An exposed phenylalanine, set on a β-strand among polar and charged neighbours, marks the site studied here on the bacterial toxin YoeB. The binder is a nanobody of 114 residues. None of its variants has been made or assayed, so all structures and effects on binding are computed predictions.

Target sequence: MKRFLFSLKFVRKLRDIKHKNKDLGESIRKQLKLFKANPKHQSLRLHKLRGNLKDVWSISVNKSFRLLYTENAGSYYFFDLGFHSEIYER

Starting nanobody: QVQLVESGGGLVQAEGSLRLSCLVSGDTIEDYLMGWYRQAPGKQREFVARIFDPSNTDYADSVRGRFTISKDNSKKTLYLQMGSLQPEDTAVYYCRLLDINGYWGQGTQVTVSS

Folding the sequences together gives this model.
């Protein structure tokens, strides 16, 4: 079973979101739970970023919000999250 | 504003070694996943290595065992120790903080002659 690791930045951003927007916070929690249970579930809409960051994966929380992670031997490494319009892969 | 400046590239013969440095200004680095990428002429930029902390590193298969990534939080510097260099390692090497709004530096050229 792969470990789930979260950067301090990810944790801080998630805490801020839970404070400001309870519904988005719950949606993020739901998608993380689903990823843990079945990382191939289609509602996650997993894809690699395009361009220069093809080693980075994205999980959709809704049409406009994403979680970013890398996958290494033994771990999933969540390092950032944000709105789709803020994600830059170049 | 965060800025990234790569250095330490140069011309080296095959089987040689180089150490690249990436100095970060405008923020601390301990909370960032950081990485090195490289771009050879006519190719797409590719992942080389990334590090969060000494227990959490990863390498592209083509460099595993030859390159070592590290970072020094007090000096705000990311390093790439490159050993057993081969001509196919010739590229511009770029440092990056991996976050949603991260930027690329200008890169440092590494040229490995046979």
């Amino acid at each position: 079973m792969k470990r789930f690791l979260f950067s301090l930045k990810f944790v801080r951003k998630l805490r801020d979101i839970k404070h400001k927007n309870k519904d988005l916070g719950e949606s993020i929690r739901k998608q993380l739970k689903l990823f843990k249970a079945n990382p191939k579930h289609q509602s996650l809409r997993l894809h690699k970023l395009r361009g220069n960051l093809k080693d980075v994966w994205s999980i959709s929380v809704n049409k406009s919000f994403r979680l970013l992670y890398t996958e290494n031997a033994g771990s999933y490494y969540f390092f950032d999250l944000g709105f789709h319009s803020e994600i830059y892969e170049r | 504003q965060v800025q990234l400046v790569e250095s330490g590239g140069g011309l080296v013969q095959a089987e040689g070694s180089l150490r690249l440095s990436c100095l970060v200004s405008g923020d601390t680095i301990e909370d960032y996943l950081m990485g090195w990428y490289r771009q050879a002429p006519g190719k797409q930029r590719e992942f080389v290595a990334r590090i969060f902390d000494p227990s959490n590193t990863d390498y592209a298969d083509s460099v595993r065992g030859r390159f070592t990534i590290s970072k020094d939080n007090s000096k705000k510097t990311l390093y790439l120790q490159m050993g057993s260099l081969q001509p196919e390692d010739t590229a511009v090497y770029y440092c990056r903080l991996l976050d949603i709004n991260g930027y690329w530096g200008q890169g440092t050229q590494v040229t490995v002659s046979s």

Residues are numbered sequentially along each chain, without an antibody numbering scheme. Each round makes substitutions in the best nanobody so far, called the reference, and is judged against it.

## Round 1: positions 31 and 98

With D31E/L98F, the nanobody is much more likely to bind, by the model. In CDR1, the longer glutamate keeps the salt bridge to target R12 and the contact with L8, and also reaches K9. In CDR3, leucine meets only target F79, whereas phenylalanine spans F79 and T70. Both side chains extend their reach without changing character, so either could explain the gain. This variant becomes the reference.

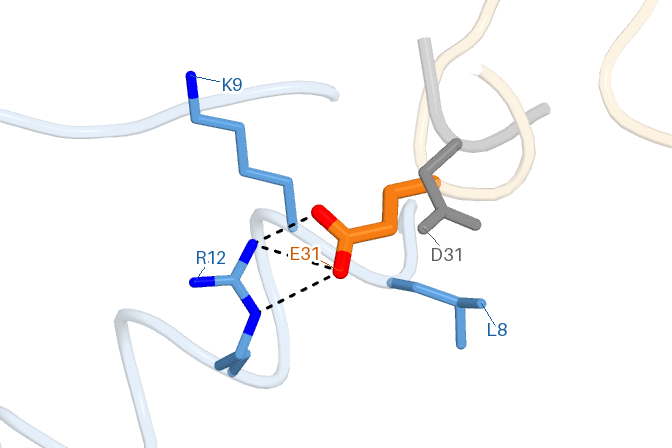
D31E beside target L8, K9 and R12, with the old side chain in gray, the new one in orange and target residues in blue. The close-ups each come from a single predicted structure, whose polar contacts are dashed; the text follows the consensus of the predictions, so the two can differ.

## Round 2: positions 33 and 96

L33F/R96I is predicted to be severely damaging, and the model cannot place the variant reliably. In the reference, L33 of CDR1 lies against target Y77 and F79, while R96 of CDR3 pairs with target D55. Phenylalanine may crowd those rings, and isoleucine cannot form a salt bridge.

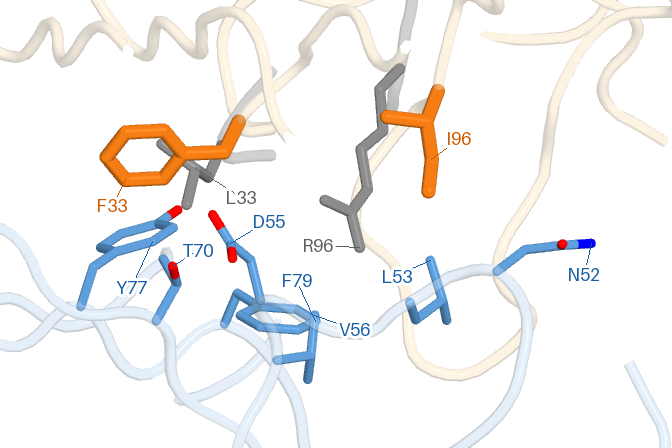
L33F/R96I with target L53, D55, Y77 and F79.

## Round 3: positions 33 and 52

L33H/F52E makes the nanobody far less likely to bind, by the model, leaving its pose uncertain. Histidine brings polarity to the contact with target Y77 and F79. Glutamate puts a charge where F52 of CDR2 covers target L5, F6 and S7. Both could be poor matches for these uncharged surfaces.

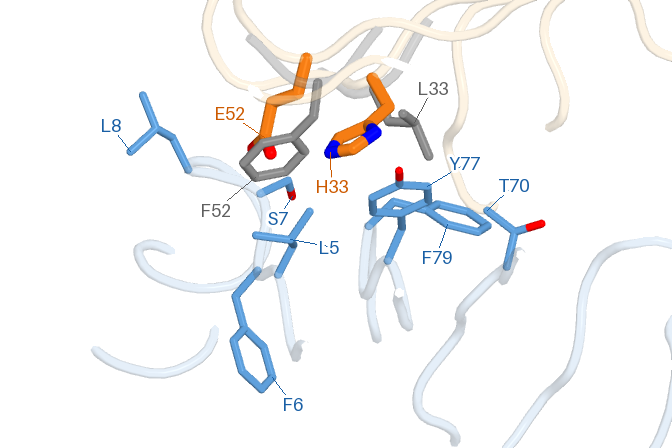
L33H/F52E laid onto the reference pose, with target L5, F6, S7, Y77 and F79.

## Round 4: positions 52 and 98

F52Y/F98I is also predicted to be highly damaging, with no dependable complex. Tyrosine adds a hydroxyl to the ring facing target L5, F6 and S7. Isoleucine, shorter and branched near the backbone, may fail to span target T70 and F79 as F98 does.

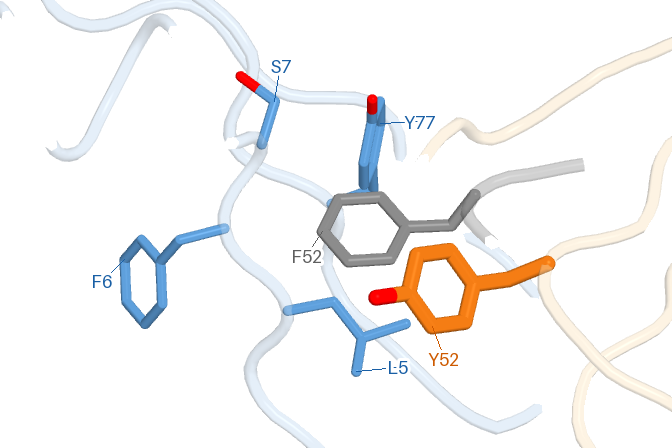
F52Y beside target L5, F6, S7 and Y77.

## Round 5: positions 52 and 99

The F52L/D99M variant is more likely to bind, by the model, and becomes the reference. Leucine retains the contact with target S7 but gives up L5 and F6. In CDR3, D99 has a salt bridge to target K9 but sits close to the like charge of target D80; methionine only grazes F79 and D80. Relief of that repulsion may outweigh the lost bridge, although the substitutions are not separated. Framework Q44 and R45 also regain contacts with target K54 and N52, respectively.

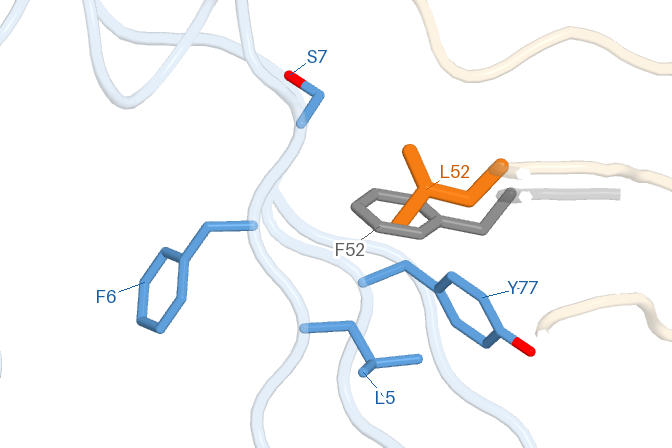
F52L beside target L5, F6, S7 and Y77.

## Round 6: positions 31 and 98

Restoring the starting residues through E31D/F98L is predicted to be very damaging, and no clear pose emerges. In the reference, E31 forms backbone-to-backbone hydrogen bonds with target L8 and K9 as well as its bridge to R12, and F98 covers target T70 and F79. The result agrees with round 1 but again cannot divide the effect between the two positions.

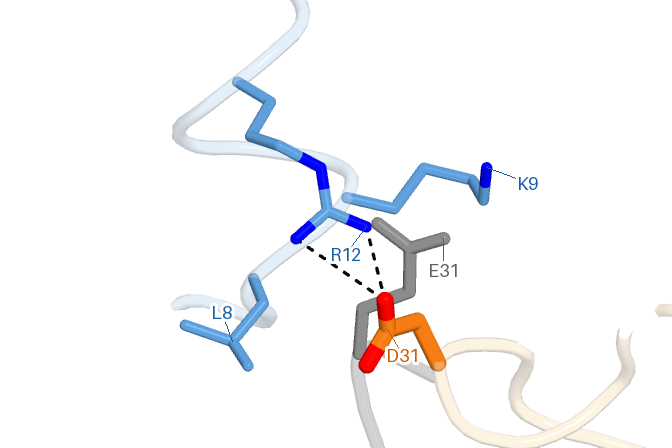
E31D near target L8, K9 and R12.

## Round 7: positions 32 and 98

By the model, Y32Q/F98L leaves the nanobody much less likely to bind. In CDR1, glutamine hydrogen-bonds to target K9, against which tyrosine previously rests, while leucine at 98 keeps target F79 but loses T70. Binder E31 also loses its backbone bonds to the target, and L52 leaves target S7. The new contacts, including some made by the framework, do not appear to compensate.

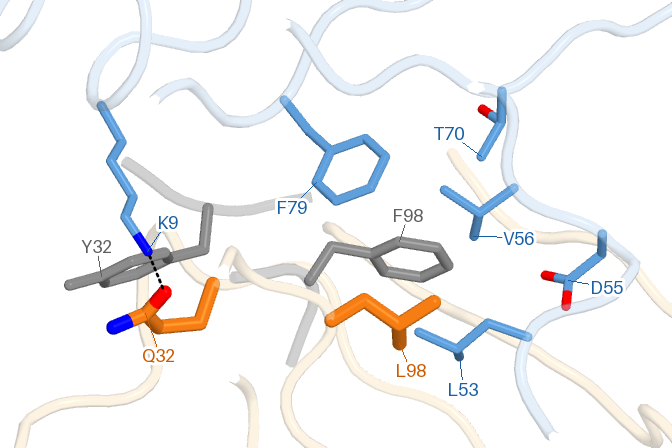
Y32Q/F98L with target K9, T70 and F79.

## Round 8: positions 32 and 96

The model predicts Y32I/R96F to be strongly damaging. Phenylalanine settles against target L53, which R96 only brushes, but isoleucine loses the tyrosine's hold on target K9 and finds no lasting partner. Binder E31 loses both its backbone bonds and its bridge to target R12. Taken with round 7, this suggests that Y32 helps position CDR1 against the target helix.

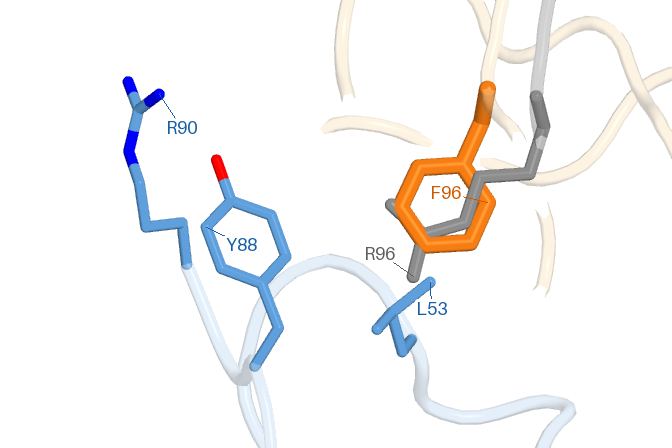
R96F near target L53, Y88 and R90.

## Round 9: positions 50 and 98

R50Y/F98Y is predicted to be severely damaging, and the complex cannot be modelled with confidence. In the reference, R50 of CDR2 pairs with target D55 and hydrogen-bonds to T70 and the E71 backbone, a network that neutral tyrosine is unlikely to reproduce. At 98, the ring over target T70 and F79 gains a hydroxyl, whose effect this round cannot isolate.

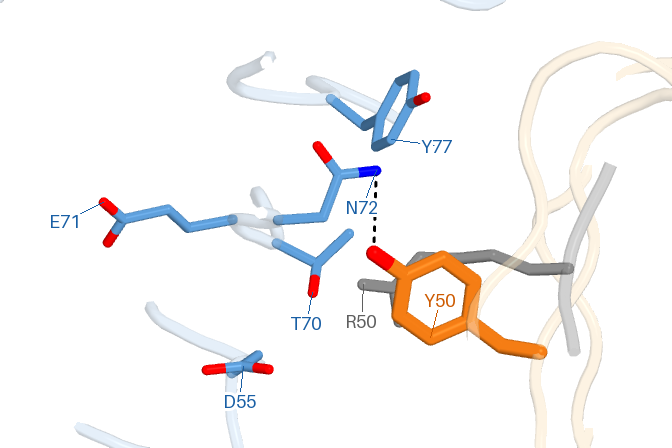
R50Y with target D55, T70, E71 and N72.

## Round 10: positions 31 and 100

The nanobody carrying E31I/I100V is far less likely to bind, by the model, and has no settled pose. Isoleucine at 31 cannot pair with target R12. In CDR3, I100 nestles among target L68, D80, G82, E86 and I87, with backbone hydrogen bonds to D80 and Y88. The smaller valine may underfill this pocket.

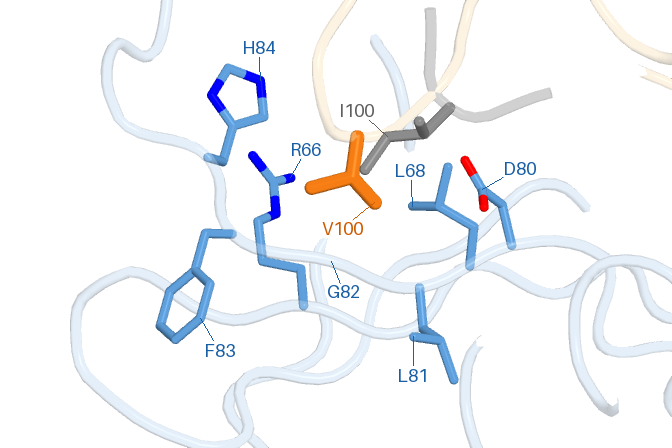
I100V among target L68, D80, L81 and G82.

## Round 11: positions 33 and 50

Although chemically conservative, L33I/R50K is predicted to be highly damaging, with no reliable placement. Isoleucine shifts the branch point of the side chain facing target Y77 and F79. Lysine keeps the charge but lacks the broad guanidinium group with which R50 engages target D55, T70 and E71. Shape may therefore matter at one or both positions.

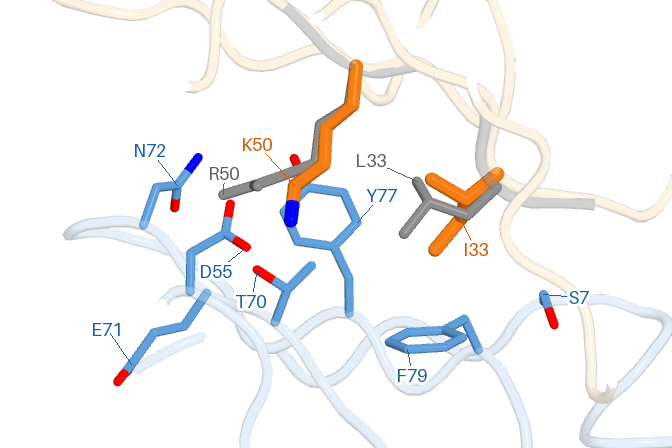
L33I/R50K laid onto the reference pose, with target D55, T70, E71, Y77 and F79.

## Round 12: positions 50 and 99

R50T/M99V makes binding much less likely, by the model, and the pose is again unresolved. Threonine is short and uncharged, so it probably cannot reach the target partners of R50. Since M99 only skims target F79 and D80, position 50 is the likelier cause, though valine could disturb the shape of CDR3.

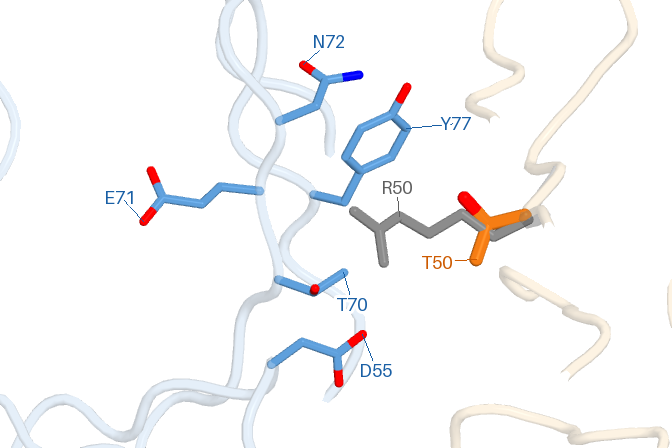
R50T laid onto the reference pose, with target D55, T70, E71 and N72.

## Round 13: positions 32 and 96

Y32D/R96M is predicted to be very damaging and yields no trustworthy pose. Aspartate might attract target K9, but it lacks the ring that Y32 lays against that lysine. Methionine removes the charge of R96, which has only a glancing contact with target L53, so the contacts say little about its part in the loss.

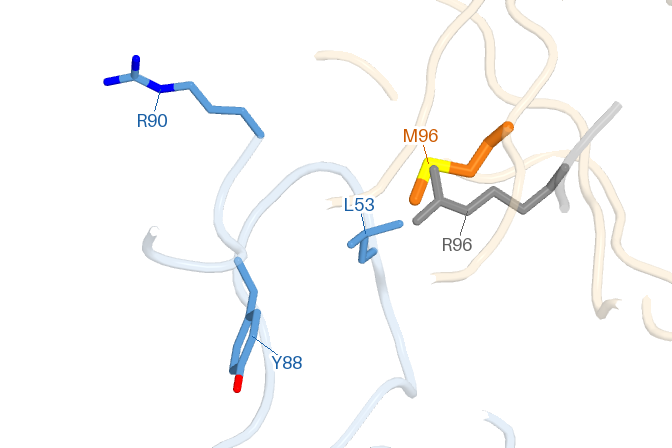
R96M near target L53, Y88 and R90.

## Round 14: positions 31 and 100

With E31R/I100T, the nanobody is far less likely to bind, by the model, and its position is uncertain. Arginine brings a positive charge up to target K9 and R12, probably turning attraction into repulsion. Threonine places a smaller, polar side chain in the pocket that I100 fills between target L68 and I87.

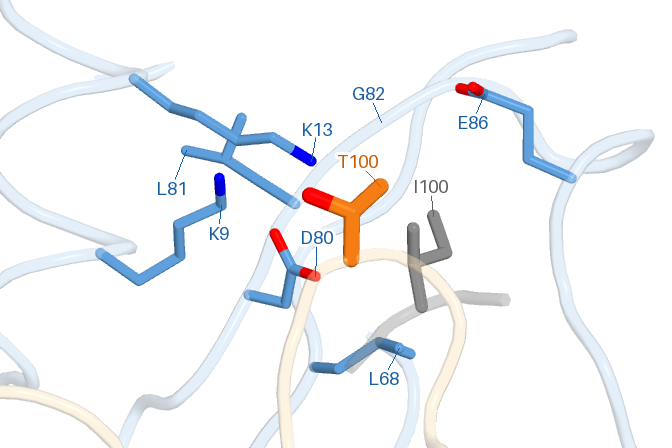
E31R/I100T laid onto the reference pose, shown at I100T with target L68, D80, L81, G82 and E86.

## Round 15: positions 50 and 52

The CDR2 pair R50T/L52T is predicted to be strongly damaging, and no convincing complex forms. The arginine's links to target D55, T70 and E71 are presumably lost, and threonine at 52 offers less nonpolar surface to target S7 than leucine does. R50T is shared with round 12, which points towards it without clearing L52T.

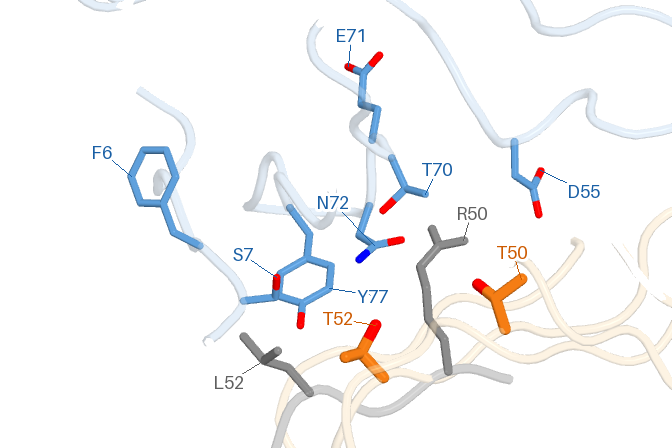
R50T/L52T with target S7, D55, T70 and E71.

## Round 16: positions 98 and 100

F98Y/I100L is predicted to be advantageous and is carried forward as the reference. Tyrosine preserves the contacts with target T70 and F79. Leucine keeps the pocket contacts and backbone bonds of isoleucine and adds target L81, perhaps through a better fit, though either substitution could contribute. Framework Q44 loses its hydrogen bond to target K54. Because tyrosine is accommodated at 98 here, R50Y becomes the likelier cause of the loss in round 9.

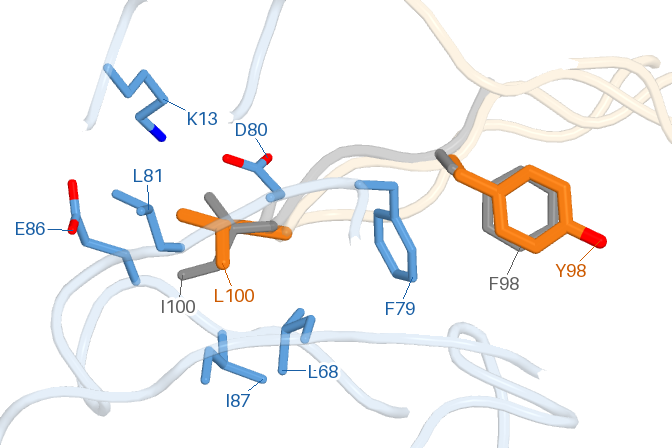
F98Y/I100L with target L68, F79, D80, L81, E86 and I87.

## Round 17: positions 96 and 98

R96K/Y98M renders the nanobody much less likely to bind, by the model, with no well-defined pose. In this reference, R96 hydrogen-bonds to the backbone of target K54, which the shorter lysine may not reach. Methionine replaces the flat ring over target T70 and F79 with a flexible chain that may cover them less well.

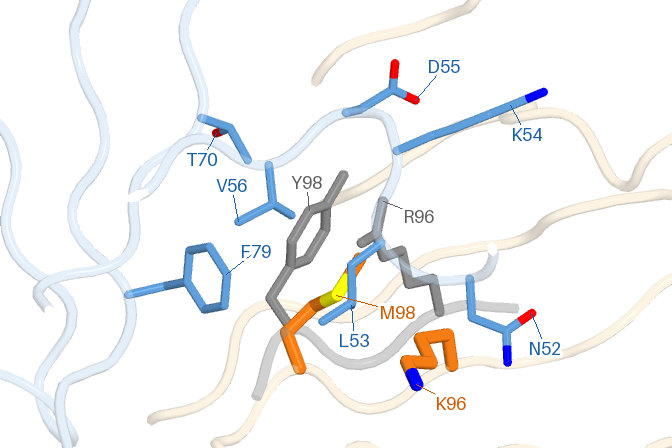
R96K/Y98M with target K54, D55, T70 and F79.

## Round 18: positions 56 and 100

N56G/L100K is predicted to be severely damaging. In CDR2, glycine loses the asparagine's hydrogen bond to target R3 and its contact with L5. Lysine gives up the leucine's pocket and backbone bonds, merely skirting target L53, I87, Y88 and E89, plausibly because its charge resists burial. The nanobody shifts, and binder E31 loses its backbone bonds to target L8 and K9, despite new contacts elsewhere.

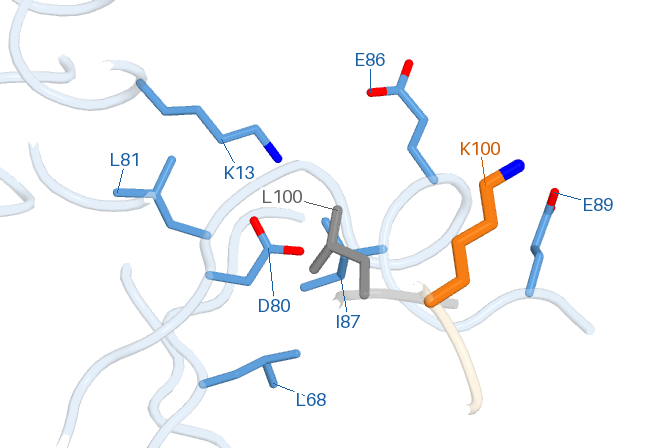
L100K near target L68, D80, L81, I87 and E89.

## What the predictions favor

The best design overall comes from round 16 and differs from the start by D31E/F52L/L98Y/D99M/I100L. By the model it is far more likely to bind than the starting nanobody, and its interface is predicted with confidence.

Final nanobody: QVQLVESGGGLVQAEGSLRLSCLVSGDTIEEYLMGWYRQAPGKQREFVARILDPSNTDYADSVRGRFTISKDNSKKTLYLQMGSLQPEDTAVYYCRLYMLNGYWGQGTQVTVSS

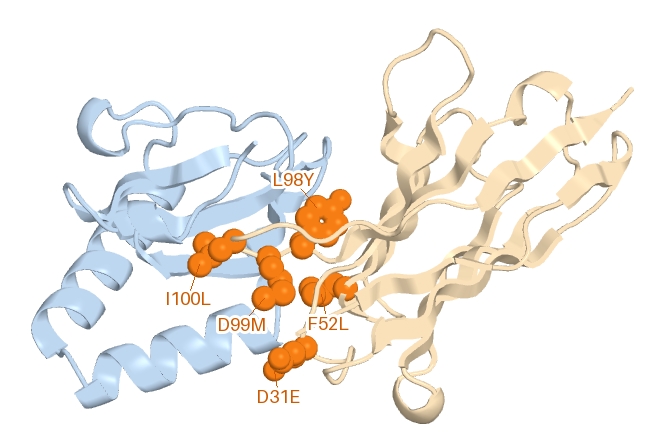
The whole final complex, with the target in pale blue, the nanobody in pale orange and the side chains that differ from the start as orange spheres.

Since every round changes two residues, preferences at single positions remain inferences. In CDR3, the predictions favor an aromatic ring at 98 over target T70 and F79, and leucine at 100 in the pocket lined by target L68, L81 and I87. Between them, neutral methionine at 99 appears to suit the neighbourhood of target D80. In CDR1, they favor glutamate at 31 for target R12, tyrosine at 32 against K9, and leucine at 33 against Y77 and F79. In CDR2, they favor arginine at 50, which hydrogen-bonds to target T70 and in earlier references also pairs with D55, and leucine at 52 beside target S7 and Y77. R96 and N56 supply hydrogen bonds at the margins and appear worth keeping.

The predictions discourage a nonpolar or positive residue at 31, loss of the ring at 32 or 98, a polar side chain at 52, and a small or charged one at 100. They also weigh against replacing L33 or R50, even with a close chemical relative.